An arginine projecting from a helix marked one end of the binding site on the target, the Magnetospirillum protein required for attachment to host cells. Beside it ran a loop rich in glycine and hydrophobic residues, and beyond that lay a strand and more arginines. The binder was an antibody Fv, numbered here sequentially along each chain. All structures and binding effects below were predicted by computation, and none was measured.

Target: MRSSHTWVCVADGARARIYRCDGPQRDLEPVLGMGVPAMGPACTGRVAGQLDRAATERRFDHLVLVGPRAVLAELESTMTAHTRTMVVGELDRDLSRASPRELTAHLCELLPH

Starting antibody: VH: DVQLKQSGPGLVQPSQSLSITCTVSGFSLTDYNVHWVRQSPGKGLEWLGVIYYNGSTKYNAAFISRLTISKDNSKSQVFFKMNSLQANDTGIYYCGREENAGILAYWGQGTSVTVSS VL: DIQMTQTTSSLSASLGDRVTISCRASQDIGDFLNWYQQKPDGTVKLLIYYASFLLSGVPSRFSGSGSGTDYSLTISNLEQEDIATYFCQQGDELPWTFGGGTKLEIK

Predicted structure:
């Protein structure tokens, strides 16, 4: 049985960091070979496009979005409907400087179990 | 396979310009940021600047007055130009691809630059 | 700017030894710390990213640890090919900054 893959996108409009979550321990590992942290206000469209590509390639089953409300809204309005159905959680906080360990603590509050 | 190949070595006279071309393969410059880092005697490794996927740039404040980074996406080339070189600009200059924020997984082979009178 | 300090600039060890190279940041960098190997010919390769993740293809005798301001790279069972200079780098904010490097030699 294939385990589900969860990705976490942390964005603040100026940069994004993308992680994958390893199983029930929820260890966050940076995703390599992705597109880039963007600069400036236009970065959310680029990040949304990279997430759409990864969704089409079946690289994740579930997506958690972390960032200021306006950034999350722009990401969701820009991504495809297919990708949007994979969003299982949102955290309306600017955690762009948070370490993977700090993020794990916040994700435990967000995800059941 | 991901590769970054840099143009050959440079002997540069004081106050002249340095130009290096970083030719990339195995990825598109429209998808990744490329950074420049140098290594000099006594100062070690220094970050010089970046050209982002969208063509925007950012420079180390110490170099911003004399450094220009540009690219040609269709030729898969990144161009590094630094003016007014002095002896303390002697060192090895590298281009590198950023993977996720803050990580340089692939580096060019380096371009050795000597500034001598 | 965030300053990165590697207090040991040169280190000699024997084949098979376990060596540890330390790196300290001037402020908390949130585990956004990378380790690079520079071979004598100038070739630079990433070993460890985000403090403890081993890049695919890097031998498992390399490991990274630490958090906050204090980080280390450990090489177990030292081999001849490990002759190199090792640099830490913070990737938390621009300008990215590097440690001064630790040159490892086999005696």
């Amino acid at each position: 049985m294939r385990s589900s893959h969860t990705w976490v996108c942390v964005a603040d409009g100026a940069r994004a960091r993308i992680y994958r979550c390893d199983g029930p321990q929820r260890d966050l590992e940076p995703v390599l070979g992705m597109g880039v942290p963007a600069m400036g206000p236009a970065c959310t469209g680029r990040v949304a496009g990279q997430l759409d590509r990864a969704a089409t390639e079946r690289r994740f089953d579930h997506l958690v979005l972390v960032g200021p409300r306006a950034v999350l809204a722009e990401l969701e309005s820009t991504m495809t409907a297919h990708t949007r159905t994979m969003v299982v959680g949102e955290l309306d906080r600017d955690l762009s400087r948070a370490s993977p360990r700090e993020l794990t603590a916040h994700l435990c509050e967000l995800l059941p179990h | 396979d991901v590769q970054l190949k840099q143009s050959g070595p440079g002997l540069v006279q004081p106050s002249q310009s340095l130009s290096i071309t970083c030719t990339v393969s195995g990825f598109s410059l429209t998808d990744y940021n490329v950074h420049w880092v140098r290594q000099s005697p006594g100062k070690g490794l220094e970050w010089l600047g970046v050209i982002y996927y969208n063509g925007s740039t950012k420079y180390n404040a110490a170099f911003i007055s004399r450094l220009t980074i540009s690219k040609d996406n269709s030729k898969s080339q990144v161009f590094f130009k630094m003016n007014s070189l002095q002896a303390n600009d002697t060192g090895i200059y590298y281009c590198g691809r950023e993977e996720n924020a803050g990580i340089l997984a692939y580096w060019g082979q380096g371009t050795s630059v000597t500034v001598s009178s | 700017d965030i300053q990165m300090t590697q207090t040991t600039s040169s280190l000699s060890a024997s084949l098979g030894d376990r060596v540890t190279i330390s790196c300290r940041a001037s402020q908390d960098i949130g585990d956004f710390l990378n380790w690079y190997q520079q071979k004598p010919d100038g070739t630079v390769k990433l070993l460890i990213y985000y403090a403890s993740f081993l890049l695919s293809g890097v031998p498992s005798r390399f490991s990274g640890s630490g958090s906050g301001t204090d980080y280390s790279l450990t090489i177990s069972n030292l081999e001849q090919e490990d002759i190199a200079t090792y640099f830490c780098q913070q990737g938390d904010e621009l300008p990215w900054t590097f440690g001064g490097g630790t040159k490892l030699e086999i005696k």

At the start, heavy Asp31 formed salt bridges with the helical arginine, target Arg46, and with nearby Arg53. Heavy Asn100, in CDR-H3, hydrogen-bonded to the backbone of target Ile18 and Val31, while light-chain aromatics covered target Arg17 and Pro30. Each mutant was compared with the reference, the best design up to that point.

## Mutant 1: heavy 53, light 32

Heavy Tyr53→Trp + light Phe32→Leu was predicted to leave binding about the same. In CDR-H2, tryptophan lay against target Arg46 as tyrosine had, both offering a ring to the flat guanidinium group. In CDR-L1, leucine kept target Arg17 but gave up Arg97 and Ala98. Neither edit was kept.

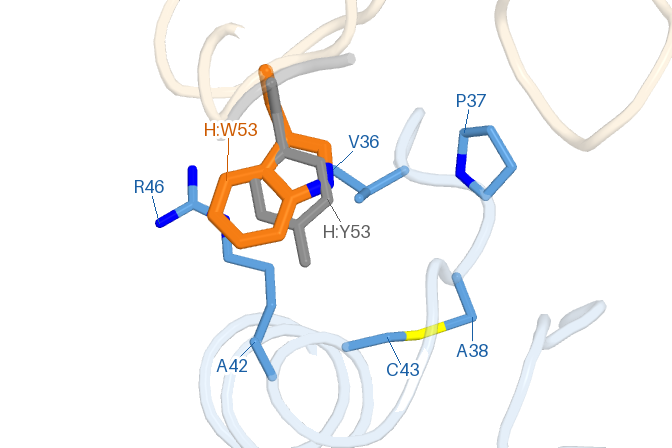
Heavy Tyr53→Trp near target Arg46 and Pro37, with the old side chain gray, the new one orange and target residues blue. In every panel, a dashed line is a polar contact in that particular model; the text goes by what most predictions agree on, which may be fewer bonds.

## Mutant 2: heavy 105, light 32

Relative to the reference, heavy Ala105→Arg + light Phe32→Trp strengthened the predicted association. Arginine grazed target Leu32 from CDR-H3, where alanine had made no steady contact. The broader tryptophan ring stayed on target Arg17 and traded Arg97 and Ala98 for Tyr19.

Meanwhile, heavy Ala101 lost its backbone hydrogen bond to target Arg17, and light Asp31 lost its salt bridge to target Arg101 and contact with Ser99. The contacts did not clearly explain the gain. Both edits entered the reference.

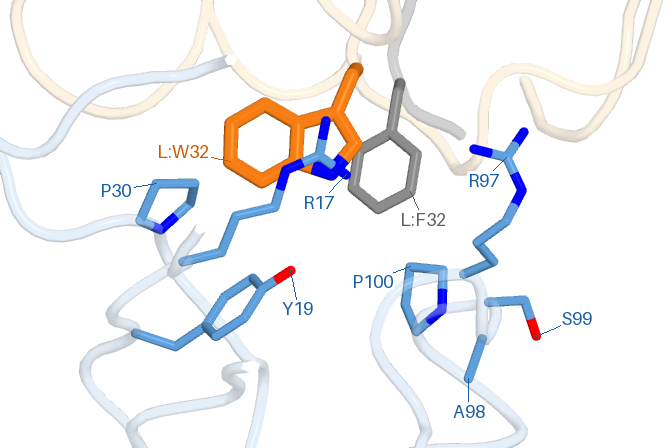
Light Phe32→Trp among target Arg17, Tyr19 and Arg97.

## Mutant 3: light 50 and 53

Introducing light Tyr50→Leu + light Phe53→Ile kept the predicted affinity roughly level. These smaller CDR-L2 side chains covered less: position 50 lost target Tyr19 and position 53 lost Pro30. Light Asp31 regained its salt bridge to target Arg101, while light Asp92 lost one to target Arg15. Neither ring seemed essential, but the reference stood.

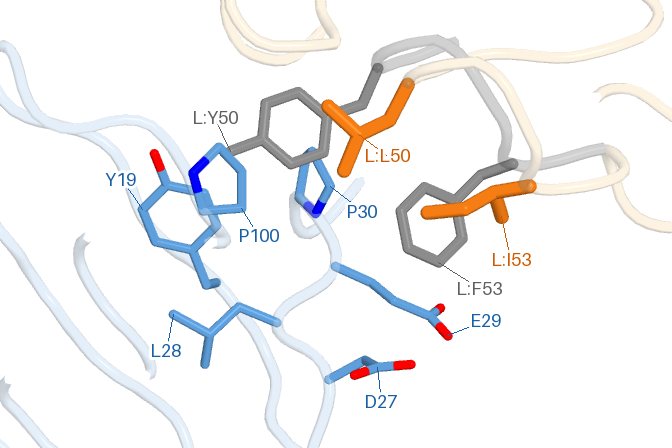
Light Tyr50→Leu + light Phe53→Ile beside target Tyr19, Glu29 and Pro30.

## Mutant 4: heavy 54, light 53

Heavy Asn54→Asp + light Phe53→Tyr made computed binding little different. Aspartate settled against target Pro41, which asparagine had only brushed. Tyrosine, with its added hydroxyl, hydrogen-bonded to the backbone of target Leu28 and swapped Glu29 for Pro100. A new bond may only replace one with water, and the pair was dropped.

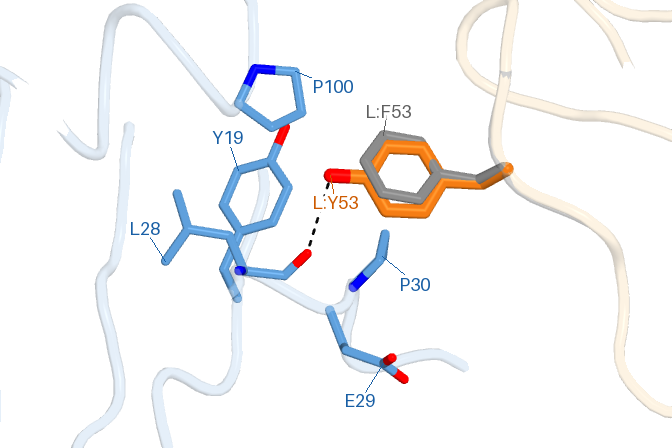
Light Phe53→Tyr near target Leu28, Pro30 and Pro100, with the old binder laid onto the new pose.

## Mutant 5: heavy 54, light 91

Heavy Asn54→Trp + light Gly91→Asp appeared strongly unfavorable to predicted binding. Tryptophan spread over target Pro37, Ala38 and Met39, and heavy Tyr52 shifted from Met39 to Ala38. In CDR-L3, residue 91 went from grazing target Arg17 to bonding with it through the backbone, while heavy Thr30 lost its bond to target Arg46. Crowding by the ring or burial of the acid may have outweighed the new contacts. Both edits were discarded.

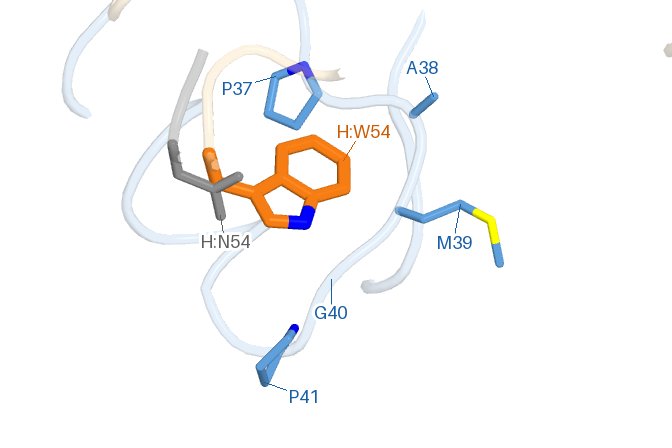
Heavy Asn54→Trp along the target loop from Pro37 to Pro41.

## Mutant 6: heavy 52 and 105

In this binder, heavy Tyr52→Lys + heavy Arg105→Gly sharply reduced predicted binding. Tyrosine had rested on target Met39 and arginine had skimmed Leu32, but the mutant could not be placed reliably. Lysine may have suited the hydrophobic patch poorly, or glycine may have loosened CDR-H3. The reference stayed.

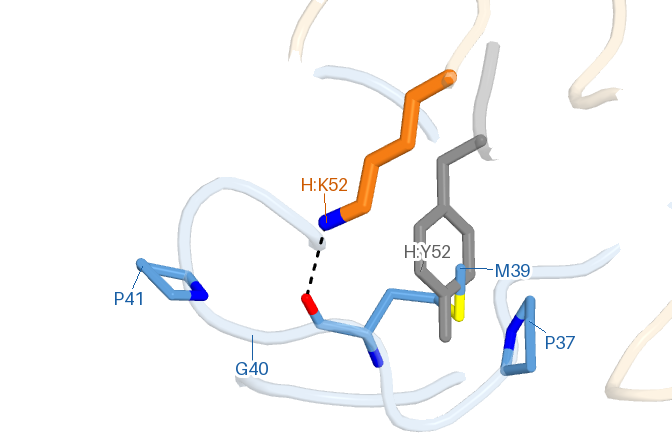
Heavy Tyr52→Lys near target Pro37 and Met39.

## Mutant 7: heavy 100 and 101

For heavy Asn100→Met + heavy Ala101→Ile, the prediction was much weaker binding. Methionine touched target Arg17, Ile18 and Pro30 but lost asparagine's bonds to the Ile18 and Val31 backbone. Isoleucine met target Arg15 and Met39 instead of Arg17. An amide can both donate and accept hydrogen bonds, and hydrophobic bulk probably could not replace that. Neither edit survived.

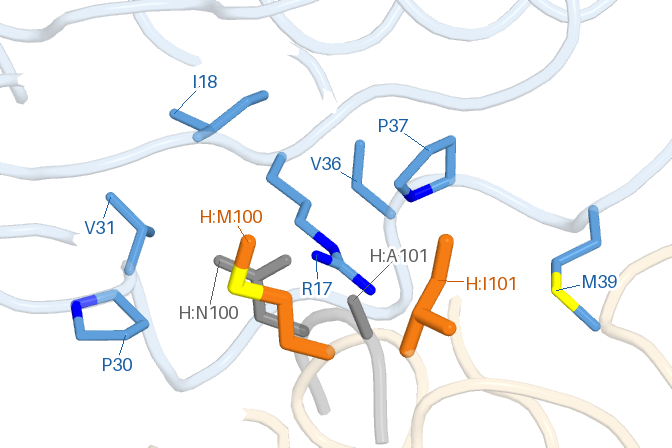
Heavy Asn100→Met + heavy Ala101→Ile near target Arg17, Ile18, Val31 and Met39.

## Mutant 8: heavy 53, light 53

Compared with the reference, heavy Tyr53→Arg + light Phe53→Leu greatly weakened the modelled association. No dependable pose emerged to compare with the old contacts, tyrosine on target Arg46 and phenylalanine on Glu29 and Pro30. Repulsion between arginines was the likelier cause, since light 53 had tolerated isoleucine. The pair was set aside.

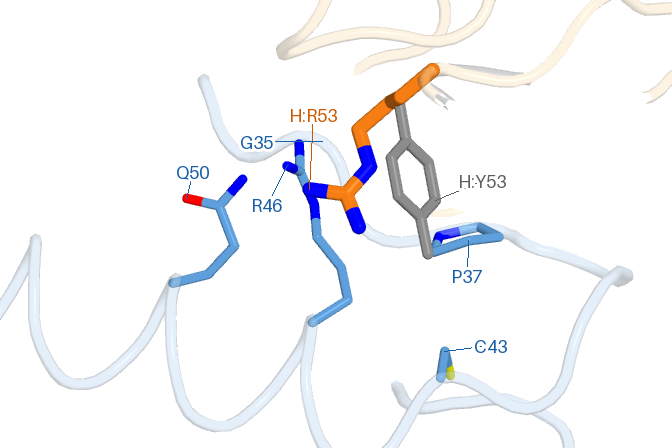
Heavy Tyr53→Arg near target Arg46 and Gln50, with the mutant laid onto the earlier design's pose.

## Mutant 9: light 31 and 55

Introducing light Asp31→Met + light Leu55→Phe left the expected affinity about unchanged. Methionine touched target Pro100 as aspartate had. Phenylalanine reached target Leu32 more fully than leucine, but heavy Glu99 lost its contact there, perhaps cancelling any gain. The reference was retained.

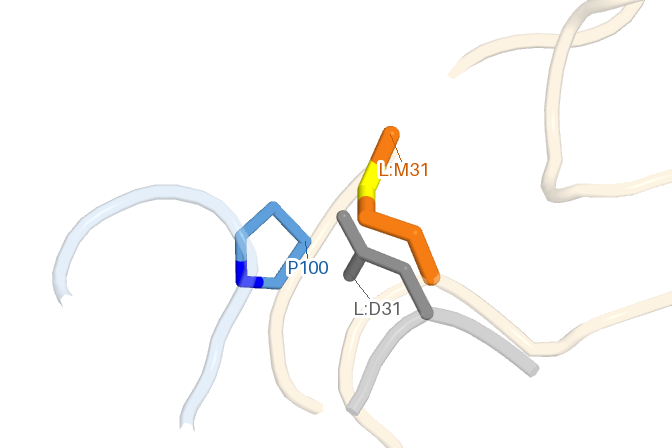
Light Asp31→Met beside target Pro100.

## Mutant 10: heavy 100, light 32

Heavy Asn100→Tyr + light Trp32→Phe made predicted binding weaker. Tyrosine added nonpolar contacts and still bonded to the target Ile18 backbone, but not to Val31. Phenylalanine left target Tyr19 for Arg97, Ala98 and Ser99, and light Asp92 lost its hold on target Arg15. The result again suggested a role for asparagine, although this mutant also undid an accepted edit. It was not kept.

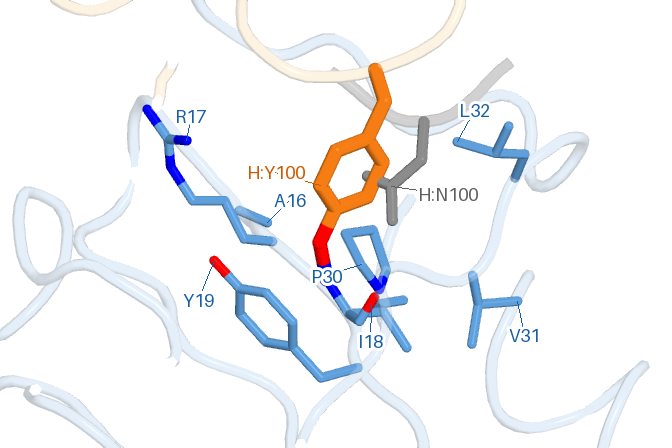
Heavy Asn100→Tyr near target Ile18, Pro30 and Val31.

## Mutant 11: heavy 56, light 92

Heavy Ser56→Thr + light Asp92→Phe seemed inconsequential for computed binding. Threonine lost serine's faint contact with target Pro41. Phenylalanine gave up salt bridges to target Arg15 and Arg97, but lay against Arg97 and preserved the backbone bond to Arg15. Heavy Glu99 gained a backbone bond to target Met34. Those salt bridges appeared replaceable, and the reference remained.

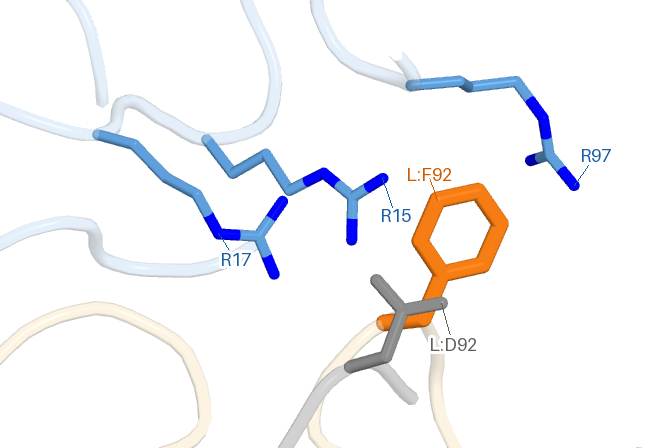
Light Asp92→Phe among target Arg15, Arg17 and Arg97.

## Mutant 12: heavy 52 and 56

In this antibody, heavy Tyr52→Arg + heavy Ser56→Asn hardly altered predicted binding. Arginine only grazed target Met39, asparagine lost Pro41, and heavy Asn33 picked up target Val36. Positive charge at position 52 was therefore unlikely to explain the lysine mutant by itself. Neither edit was adopted.

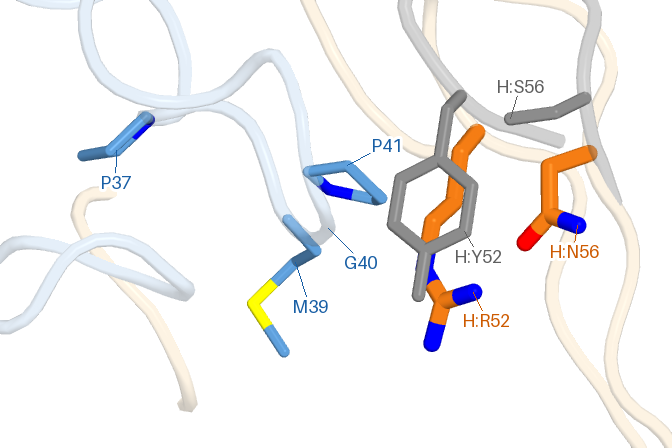
Heavy Tyr52→Arg + heavy Ser56→Asn near target Met39 and Pro41.

## Mutant 13: heavy 52 and 98

With heavy Tyr52→Leu + heavy Glu98→Tyr, the model called for far weaker binding. Leucine preserved the target Met39 contact, and tyrosine pressed against Val36, which glutamate had only brushed. Light Asp92 lost target Arg15, while light Asp31 regained Arg101. The contacts explained little, though a bulky ring might have distorted CDR-H3. The pair was dropped.

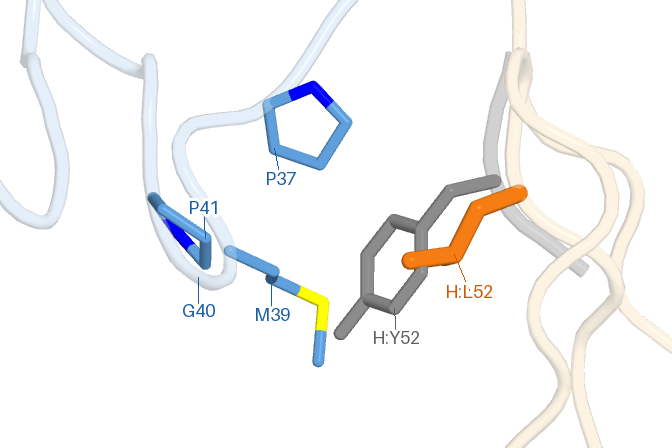
Heavy Tyr52→Leu beside target Pro37 and Met39.

## Mutant 14: heavy 53, light 32

Against the reference, heavy Tyr53→Asp + light Trp32→Ile strengthened the predicted association. Aspartate replaced ring contact with a salt bridge to target Arg46, while isoleucine kept Arg17 and released Tyr19. Heavy Asn33 and Asn100 gained hydrogen bonds to the backbone of target Val36 and Met34, respectively, and heavy Tyr52 moved from target Met39 to Ala38.

Charge pairing fitted the earlier mutants, where tryptophan opposite Arg46 accompanied no change and arginine a large loss. Still, isoleucine's share could not be separated. Both edits joined the reference.

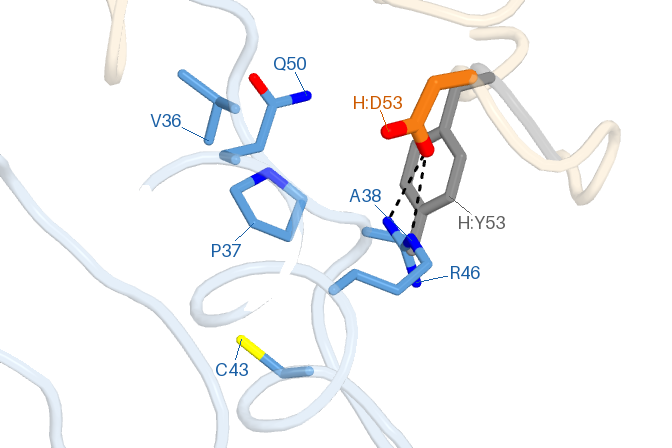
Heavy Tyr53→Asp near target Arg46, Pro37 and Gln50.

## Mutant 15: heavy 31, light 53

Introducing heavy Asp31→Asn + light Phe53→Val roughly preserved the modelled affinity. In CDR-H1, neutral asparagine touched target Arg53 without the salt bridge and made a backbone bond to Gln50. Valine kept target Glu29 but lost Leu28 and Pro30, and heavy Asn33 lost its bond to target Val36. Both positions seemed tolerant, but neither edit was retained.

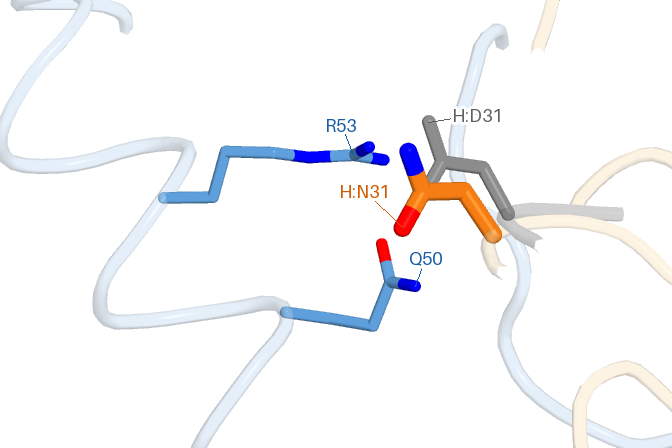
Heavy Asp31→Asn beside target Gln50 and Arg53.

## Mutant 16: heavy 52, light 32

Heavy Tyr52→Trp + light Ile32→Leu made no clear difference to expected binding. Tryptophan covered target Met39 as well as Ala38, and leucine met Arg17 as isoleucine had. Heavy Glu98 and Glu99 lost contact with target Val36 and Leu32, respectively, possibly offsetting the larger ring. The reference held.

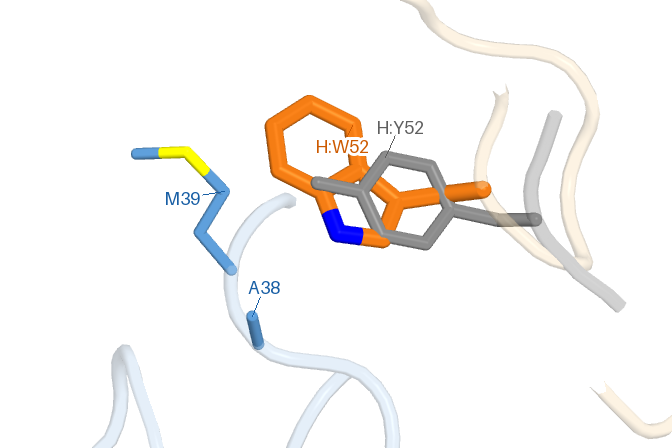
Heavy Tyr52→Trp beside target Ala38 and Met39.

## Mutant 17: heavy 53, light 49

Heavy Asp53→Leu + light Tyr49→His looked highly unfavorable to predicted binding. Leucine touched target Pro37 and Arg46 but could not form the salt bridge. At framework position 49, the shorter histidine kept target Pro30 and Leu32 but lost tyrosine's hydrogen bond to Glu29. Either polar loss could have been responsible, and both edits were discarded.

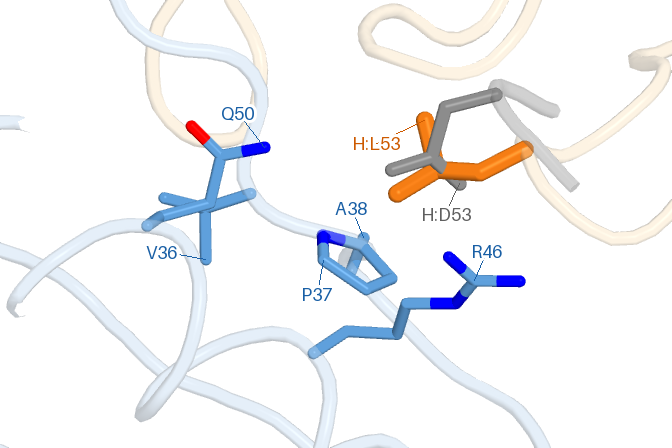
Heavy Asp53→Leu near target Pro37 and Arg46.

## What the predictions favored

The best design was mutant 14, carrying heavy Tyr53→Asp + heavy Ala105→Arg + light Phe32→Ile. It was predicted to bind far better than the starting antibody, with moderate confidence in the modelled interface.

Final antibody: VH: DVQLKQSGPGLVQPSQSLSITCTVSGFSLTDYNVHWVRQSPGKGLEWLGVIYDNGSTKYNAAFISRLTISKDNSKSQVFFKMNSLQANDTGIYYCGREENAGILRYWGQGTSVTVSS VL: DIQMTQTTSSLSASLGDRVTISCRASQDIGDILNWYQQKPDGTVKLLIYYASFLLSGVPSRFSGSGSGTDYSLTISNLEQEDIATYFCQQGDELPWTFGGGTKLEIK

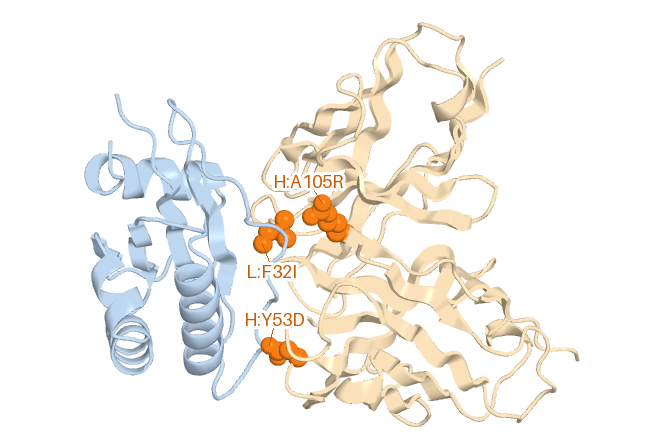
The final complex, with the target pale blue, the binder pale orange and side chains that differ from the start as orange spheres.

Because edits always came in pairs, preferences at single positions remained inferences. The predictions favored an acid at heavy 53 opposite target Arg46, and asparagine at heavy 100 to bond with the exposed target backbone. They also supported keeping heavy Glu98 and Arg105 near target Val36 and Leu32, and light Tyr49 against target Glu29. Light 32 accepted several hydrophobic side chains over target Arg17, and heavy 52 accepted tyrosine, tryptophan or arginine. Light 31, 50, 53 and 92 were largely permissive.

The changes to avoid, on these predictions, were a positive charge facing target Arg46, bulky replacements in CDR-H3, and the pairing of heavy Trp54 with light Asp91. Well-placed polar partners generally fared better than added hydrophobic contact.